Target, an SprT-like domain-containing protein from Prevotellaceae: MKVTLEYVERKFAEFNDLMFEGKLKPLPFRLSRARTFLGMVRYKRKRKLFGGWHYSDFQFVISCLYDMPENEVEDTIIHEMIHYWIFSNQMQDNKPHGNLFCGKMEEINRRFGRHLTVTHTKTEADLSNDREIRRHLICISKIKDSDVLGITIASKTKLFMLWDELPKVRQVAECAWYVSTDPFFNRFPRASSLKIYRISKEDLDAHRHDFKPLVRMGDTIMVGRQ

Starting nanobody (VHH): EVQLVESGGGLVQPGGSLRLSCAASGFTVSSYGMSWVRQAPGKGLEWIGTIYTSGNIKYNPSLKSLVTISRDNSKNTLYLQMNSLRAEDTATYYCAAAEGPDDSDGIVIFYYWGQGTTVTVSS

Here is the predicted structure of the unmutated complex.
Amino acid sequence: MKVTLEYVERKFAEFNDLMFEGKLKPLPFRLSRARTFLGMVRYKRKRKLFGGWHYSDFQFVISCLYDMPENEVEDTIIHEMIHYWIFSNQMQDNKPHGNLFCGKMEEINRRFGRHLTVTHTKTEADLSNDREIRRHLICISKIKDSDVLGITIASKTKLFMLWDELPKVRQVAECAWYVSTDPFFNRFPRASSLKIYRISKEDLDAHRHDFKPLVRMGDTIMVGRQ
Amino acid sequence: EVQLVESGGGLVQPGGSLRLSCAASGFTVSSYGMSWVRQAPGKGLEWIGTIYTSGNIKYNPSLKSLVTISRDNSKNTLYLQMNSLRAEDTATYYCAAAEGPDDSDGIVIFYYWGQGTTVTVSS
């Protein structure tokens, strides 16, 4: 189906009344053409003085890129409404799809005959409010004698140092350099030093579709064509 | 949308000269760092030179006596003049463009490049 802002707003109101006692507050709705998620709730968070997080500045974002059956669009909307319910009520779950999320999801499935799953929205980023489109200079490292993958996001000024030094790290079998604008990679700090962060194969495969290789020629770099 | 189209390649005898052109569309050549690179058959990419938004030009030291880079802003075109050509200059020649006008420090990443034009130096 074609997803419109009017459709999302109407379904949010309908499901709010049915499943959340009408108590979820209105918020800005957005459509997205990003490939990395079906839906998400964007927010800002700040550490509270006595532990935990305070969540604010919510946005409700649904993908309009995919042609999905209406029931799958509905389930995506409901899935993100469960996240919004947790964050807007300042609740603290033990993980993004933790005990609070799964409890509400199971209640909704039971009461309304739905088949919500956590896997339907796996492309949702559960990081801070940083969804900005940036260019990332990415090194993917393969770790010796394992299936472990590493990622380093280089600042422009540190790119050549990291290019030269990452292959020398004892545990690194291979390195490859890429550029990407996928907001998923906003979660990694830009390295000022020789650091490698872990990335799962599943996360990498879900977010590498726009990778373009970097080709180095001395102090010049070109972006290759796939 | 940025596009770069190289032209002017062909067969030339040793000692000859050739001028390559790179027609740009979707951006103004004076607003981007622009570069020439080449790839000989079976070899990696070799940098030839870069003209920065400031108008400053840097050349590969091994090639600087043989090449001249220029641009014509009225035609939105980058040029590479090559002189005293030798068989080892046989390659596909590409022009490339950086995104944005950041030419203050010398680290420039070239996000766009064309299909190339082939130069064969042979008797």
């Amino acid at each position: 189906m074609k997803v419109t802002l009017e459709y999302v707003e109407r379904k949010f109101a309908e499901f709010n009344d049915l499943m959340f006692e009408g108590k979820l507050k209105p918020l800005p709705f957005r459509l997205s053409r990003a490939r990395t998620f079906l839906g998400m709730v964007r927010y800002k968070r700040k550490r509270k003085l006595f532990g935990g997080w305070h969540y604010s500045d919510f946005q409700f974002v649904i993908s309009c890129l995919y042609d999905m059956p209406e029931n799958e669009v509905e389930d995506t909307i409901i899935h993100e409404m469960i996240h919004y319910w947790i964050f807007s009520n300042q609740m603290q779950d033990n993980k993004p799809h933790g005990n609070l999320f799964c409890g509400k999801m199971e209640e909704i499935n039971r009461r309304f005959g739905r088949h919500l799953t956590v896997t339907h929205t796996k492309t949702e980023a559960d990081l801070s409010n940083d969804r900005e489109i940036r260019r990332h200079l990415i090194c993917i490292s393969k770790i010796k004698d394992s299936d472990v993958l590493g990622i380093t996001i280089a600042s422009k000024t540190k790119l050549f140092m990291l290019w030269d030094e990452l292959p020398k790290v004892r545990q690194v079998a291979e390195c490859a350099w890429y550029v990407s604008t996928d907001p998923f990679f906003n979660r990694f700090p830009r390295a000022s030093s020789l650091k490698i962060y872990r990335i799962s194969k599943e996360d990498l495969d879900a977010h590498r579709h726009d990778f373009k290789p970097l080709v180095r020629m001395g102090d010049t770099i070109m972006v290759g064509r796939q | 949308e940025v596009q770069l189209v190289e032209s002017g390649g062909g067969l030339v005898q040793p000692g000859g000269s050739l001028r390559l052109s790179c027609a740009a569309s979707g951006f103004t050549v004076s607003s981007y760092g622009m570069s020439w690179v080449r790839q000989a058959p079976g070899k990696g990419l070799e940098w030839i030179g870069t003209i920065y938004t400031s108008g400053n030009i840097k050349y590969n030291p091994s090639l600087k006596s043989l090449v001249t880079i220029s641009r014509d802003n009225s035609k939105n075109t980058l040029y590479l003049q090559m002189n005293s050509l030798r068989a080892e200059d046989t390659a596909t020649y590409y022009c490339a463009a950086a995104e944005g006008p950041d030419d203050s420090d010398g680290i420039v990443i070239f996000y766009y490049w064309g299909q190339g034009t082939t130069v064969t130096v042979s008797s």

Residues were numbered sequentially along each chain, not by an antibody scheme. All structures were predicted, and each change in binding reflects how a model scored that variant's interface, not a measurement.

The site centred on the target strand from Thr220 to Val223. Binder Phe110, in CDR3, paired its backbone with target Ile221 and Val223 and laid its side chain on Thr220 and Met222. Binder framework residues Val37, Leu45, Trp47 and Trp113 covered a largely hydrophobic surface around target Met217 and Met222. On the flanks, binder Glu99 formed a salt bridge with target Arg135, and binder Ile107 met a target helix at Lys156 and Phe160.

## Step 1: Gly106Leu and Phe110Ile

With Gly106Leu and Phe110Ile in CDR3, computed binding went down sharply from the starting design. Binder Gly106 had made no consistent target contact, whereas Phe110 had sat against the central strand. The variant could not be placed reliably on the target. Losing either the aromatic ring or the glycine's flexibility could have been responsible, and neither mutation was kept.

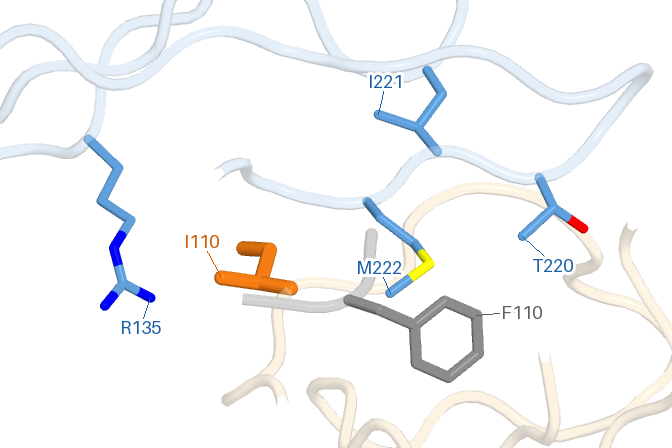
Phe110Ile laid onto the earlier pose, with the old side chain gray, the new one orange, and target Arg135, Thr220, Ile221 and Met222 blue. Each close-up shows one of several predicted models, with close polar atoms joined by dashes; the text follows the consensus of the predictions, so the two can differ.

## Step 2: Ala96Trp

Ala96Trp, at the base of CDR3, was predicted to destabilize the complex severely and was dropped. The alanine had only grazed target Met222, and the tryptophan variant had no dependable binding geometry. There was probably too little room for an indole ring.

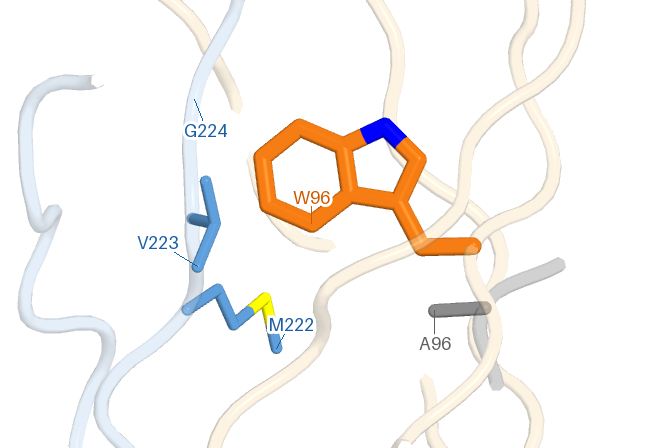
Ala96Trp beside target Met222, Val223 and Gly224.

## Step 3: Ile57Thr and Glu99Asp

Ile57Thr in CDR2 and Glu99Asp in CDR3 improved the modelled interface, giving a new best design so far. Binder position 57 had no lasting target contact before or after. Asp99 kept the salt bridge to target Arg135 and also packed against it, while binder Leu45 lost its contact with target Val215. The shorter acid may have held the arginine more snugly, but the two mutations were never separated, so neither could take the credit.

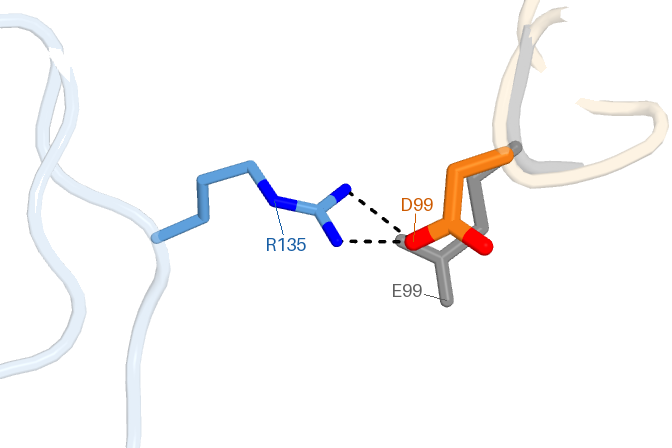
Glu99Asp with target Arg135, the old binder laid onto the new pose.

## Step 4: Phe110Asn

Phe110Asn was far inferior by the score to the best design so far and was discarded. The phenyl ring had covered target Thr220 and Met222, and with asparagine the model found no convincing complex. A small polar amide was presumably a poor cover for methionine, even though its backbone could in principle have made the same hydrogen bonds.

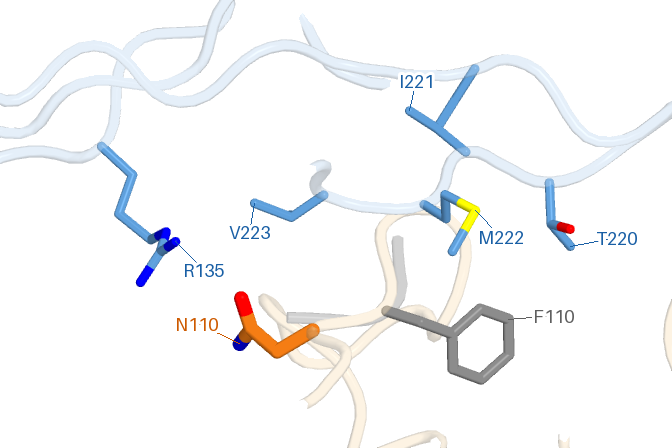
Phe110Asn with target Arg135 and Thr220 through Val223.

## Step 5: Gly33Ala

Computed binding went up with Gly33Ala in CDR1, and the mutation was carried forward. Neither residue touched the target consistently, and binder Trp113 lost its backbone hydrogen bond to target Arg225, so the contacts did not explain the gain. The added methyl group may have steadied the nanobody's own structure.

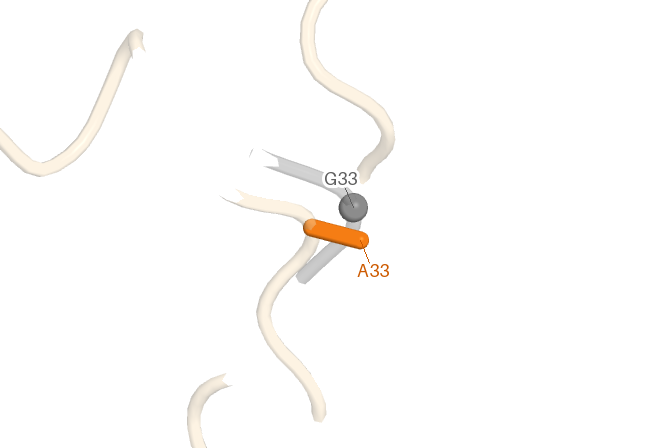
Gly33Ala, with no target residue close enough to be drawn.

## Step 6: Asp99Gln and Tyr111Asn

The CDR3 pair Asp99Gln and Tyr111Asn was computed to be strongly unfavorable and was not kept. Both original residues had engaged target Arg135, the aspartate with a salt bridge and the tyrosine through packing that extended to target Val223. No trustworthy pose emerged, perhaps because the arginine lost a charged partner and an aromatic one at once.

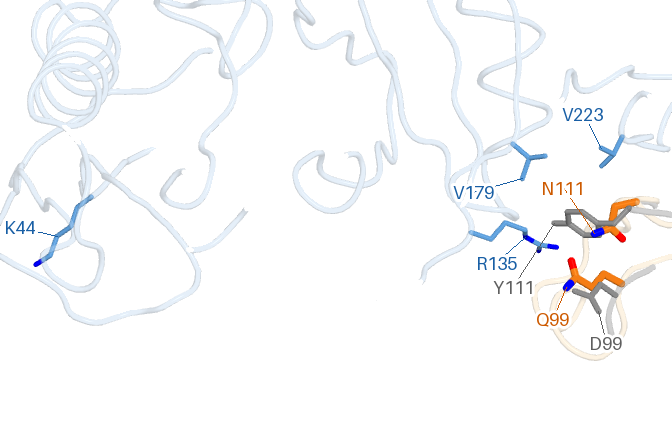
Asp99Gln and Tyr111Asn among target Lys44, Arg135, Val179 and Val223.

## Step 7: Asp99Tyr and Tyr111Asn

With Asp99Tyr and Tyr111Asn, the modelled interface deteriorated greatly, leaving the best design so far unchanged. Binder Tyr99 found no stable target contact, and Asn111 still touched target Val223 but no longer Arg135. Both positions had therefore let go of the arginine, a plausible source of the decline.

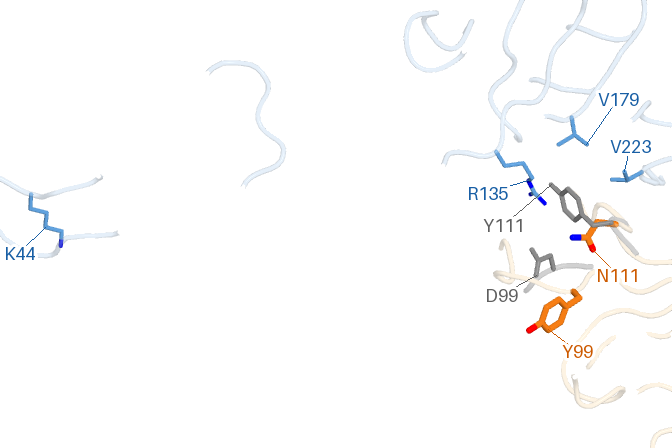
Asp99Tyr and Tyr111Asn among target Lys44, Arg135, Val179 and Val223.

## Step 8: Phe110Asp and Tyr111Phe

Phe110Asp with Tyr111Phe sent computed binding far down, and both were rejected. The original rings had packed against the central strand and target Arg135, but the variant's placement was too uncertain to assign contacts. Putting a charge against target Met222 seemed more disruptive than removing a tyrosine hydroxyl, although this step could not distinguish the two.

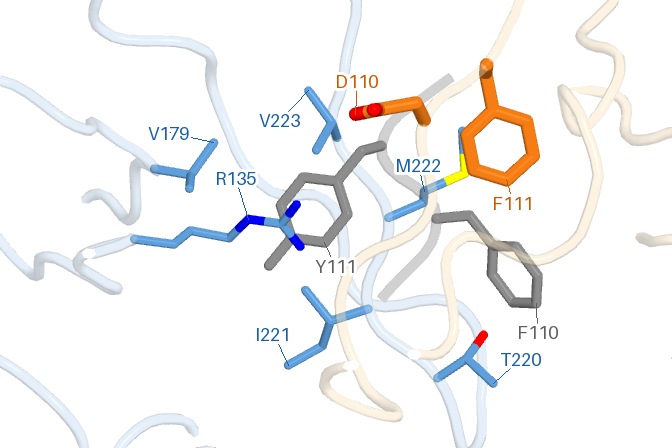
Phe110Asp and Tyr111Phe with target Arg135, Val179 and Thr220 through Val223.

## Step 9: Ile109Trp

Ile109Trp in CDR3 was predicted to destabilize the complex greatly, so isoleucine stayed. In the best design so far, it lay among target Leu137, Lys156 and Ile221. The tryptophan variant did not settle into a credible pose, suggesting that this recess suited a compact aliphatic group and could not take a large, rigid ring.

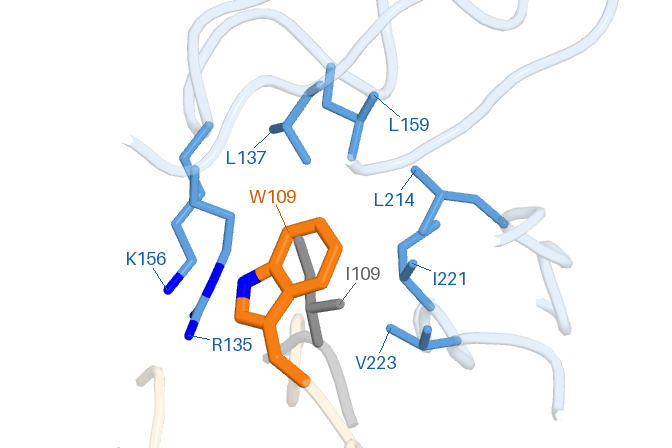
Ile109Trp with target residues including Leu137, Lys156, Leu159 and Ile221.

## Step 10: Phe110Val

By the score, Phe110Val was far inferior, and it was set aside. Phenylalanine had spanned target Thr220 and Met222, whereas valine left the binding mode unresolved. Since valine is nonpolar and well suited to strands, those properties alone appeared insufficient. The ring's reach and flat surface probably mattered.

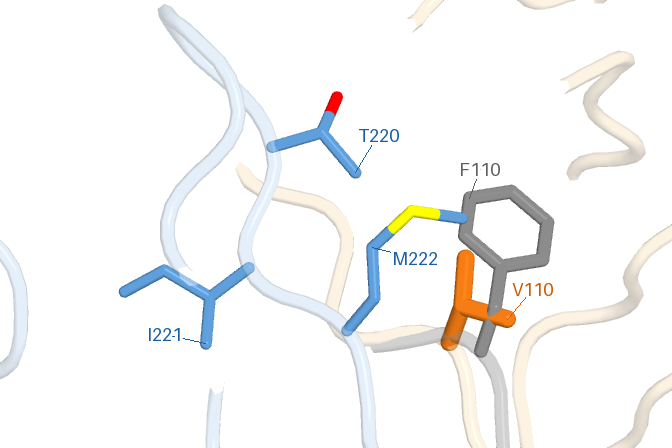
Phe110Val beside target Thr220, Ile221 and Met222.

## Step 11: Asp99Tyr

Asp99Tyr alone was computed to be unfavorable and was not adopted. The salt bridge and packing with target Arg135 disappeared, with no consistent contact in their place. The decline was smaller than in step 7, which began from the same design, implying that Tyr111Asn had added a cost of its own there.

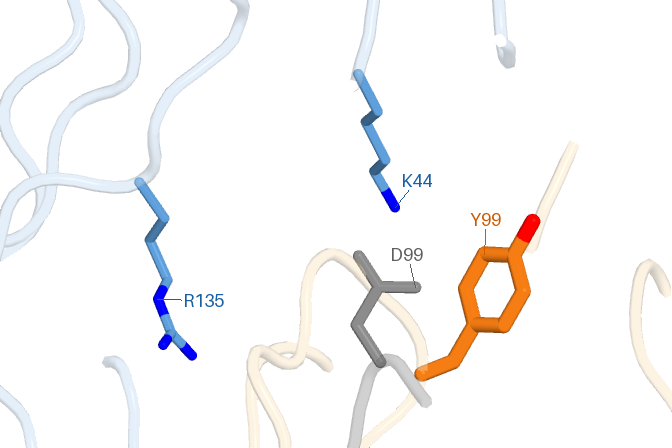
Asp99Tyr near target Lys44 and Arg135.

## Step 12: Ile107Pro

Ile107Pro in CDR3 was predicted to stabilize the complex and joined the best design so far. Proline retained the backbone hydrogen bond to target Lys156 and the packing against Lys156 and Phe160, and it also reached Leu159 and Ile221. A salt bridge from binder Asp103 to target Lys156 was lost. Broader hydrophobic contact, possibly helped by a stiffer loop, appeared to outweigh that loss.

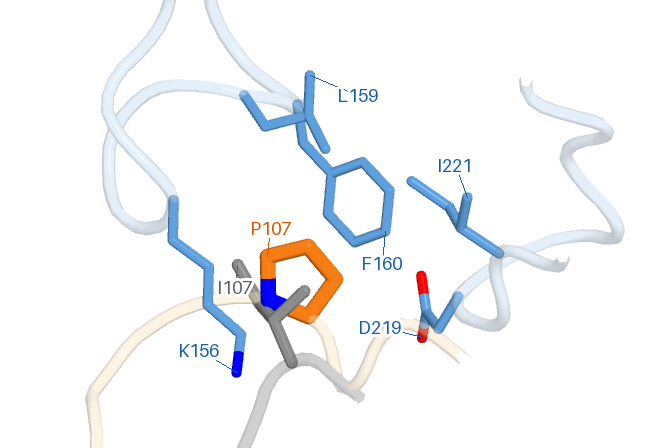
Ile107Pro with target Lys156, Leu159, Phe160, Asp219 and Ile221.

## Step 13: Tyr112Ile

After Tyr112Ile, at the end of CDR3, computed binding went down, so tyrosine was retained. It had been hydrogen-bonded to target Arg135, while isoleucine, lacking a polar group, made no persistent target contact. New packing between binder Asp105 and target Thr157 apparently did not compensate.

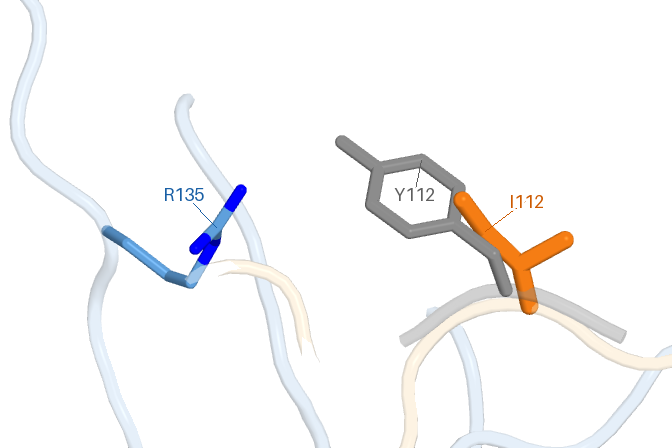
Tyr112Ile near target Arg135.

## Step 14: Ala96His and Phe110Leu

Ala96His with Phe110Leu made the modelled interface deteriorate severely, and neither was kept. Binder Leu110 preserved the backbone pairing with target Ile221 and Val223 but lost the packing against Thr220 and Met222. Binder His96 now pressed against that methionine.

The framework contacts shifted too. Binder Trp47 exchanged target Thr220 for Met222, which binder Trp113 no longer touched. Binder Lys58 gained a salt bridge to target Asp219, and binder Tyr94 reached target Arg225. Backbone pairing thus seemed insufficient without the original side-chain fit, though either mutation could have driven the loss.

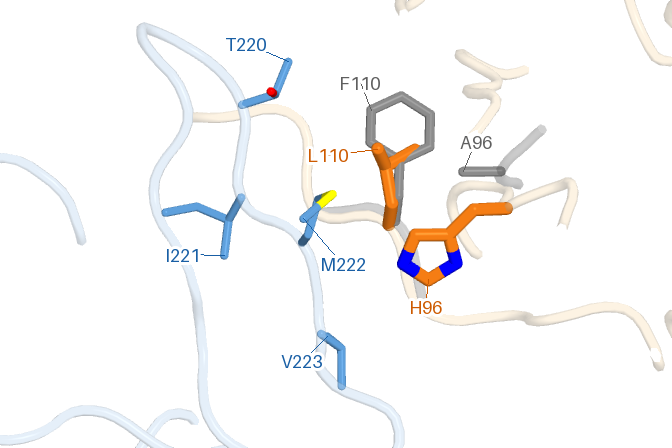
Ala96His and Phe110Leu along target Thr220 through Val223.

## Final design

The best design overall carried Gly33Ala, Ile57Thr, Glu99Asp and Ile107Pro: EVQLVESGGGLVQPGGSLRLSCAASGFTVSSYAMSWVRQAPGKGLEWIGTIYTSGNTKYNPSLKSLVTISRDNSKNTLYLQMNSLRAEDTATYYCAAADGPDDSDGPVIFYYWGQGTTVTVSS

It was far superior to the start by the score, and its interface was predicted with moderate confidence.

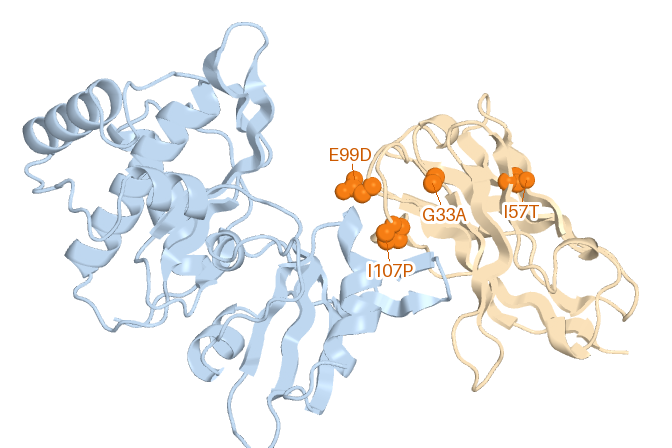
The whole final complex, with the target pale blue, the binder pale orange and the side chains that differ from the start as orange spheres.

## What the predictions favored

The predictions favored a CDR3 that paired its backbone with target Ile221 and Val223, with phenylalanine at binder position 110 covering target Thr220 and Met222. Binder Val37, Trp47 and Trp113 completed the hydrophobic cover over the two target methionines. Toward the helix, compact nonpolar residues suited the binder, namely proline at 107 and isoleucine at 109, while binder Ser104 hydrogen-bonded to target Lys156.

Around target Arg135, the preferred binder arrangement was an acid at 99, a packing tyrosine at 111 and a hydrogen-bonding tyrosine at 112. Away from direct contact, alanine was favored over glycine at 33, while the contribution of Thr57 remained unknown.

The binder changes to avoid, according to these predictions, were smaller or polar residues at 110, tryptophan at 96 or 109, and mutations that took partners away from target Arg135.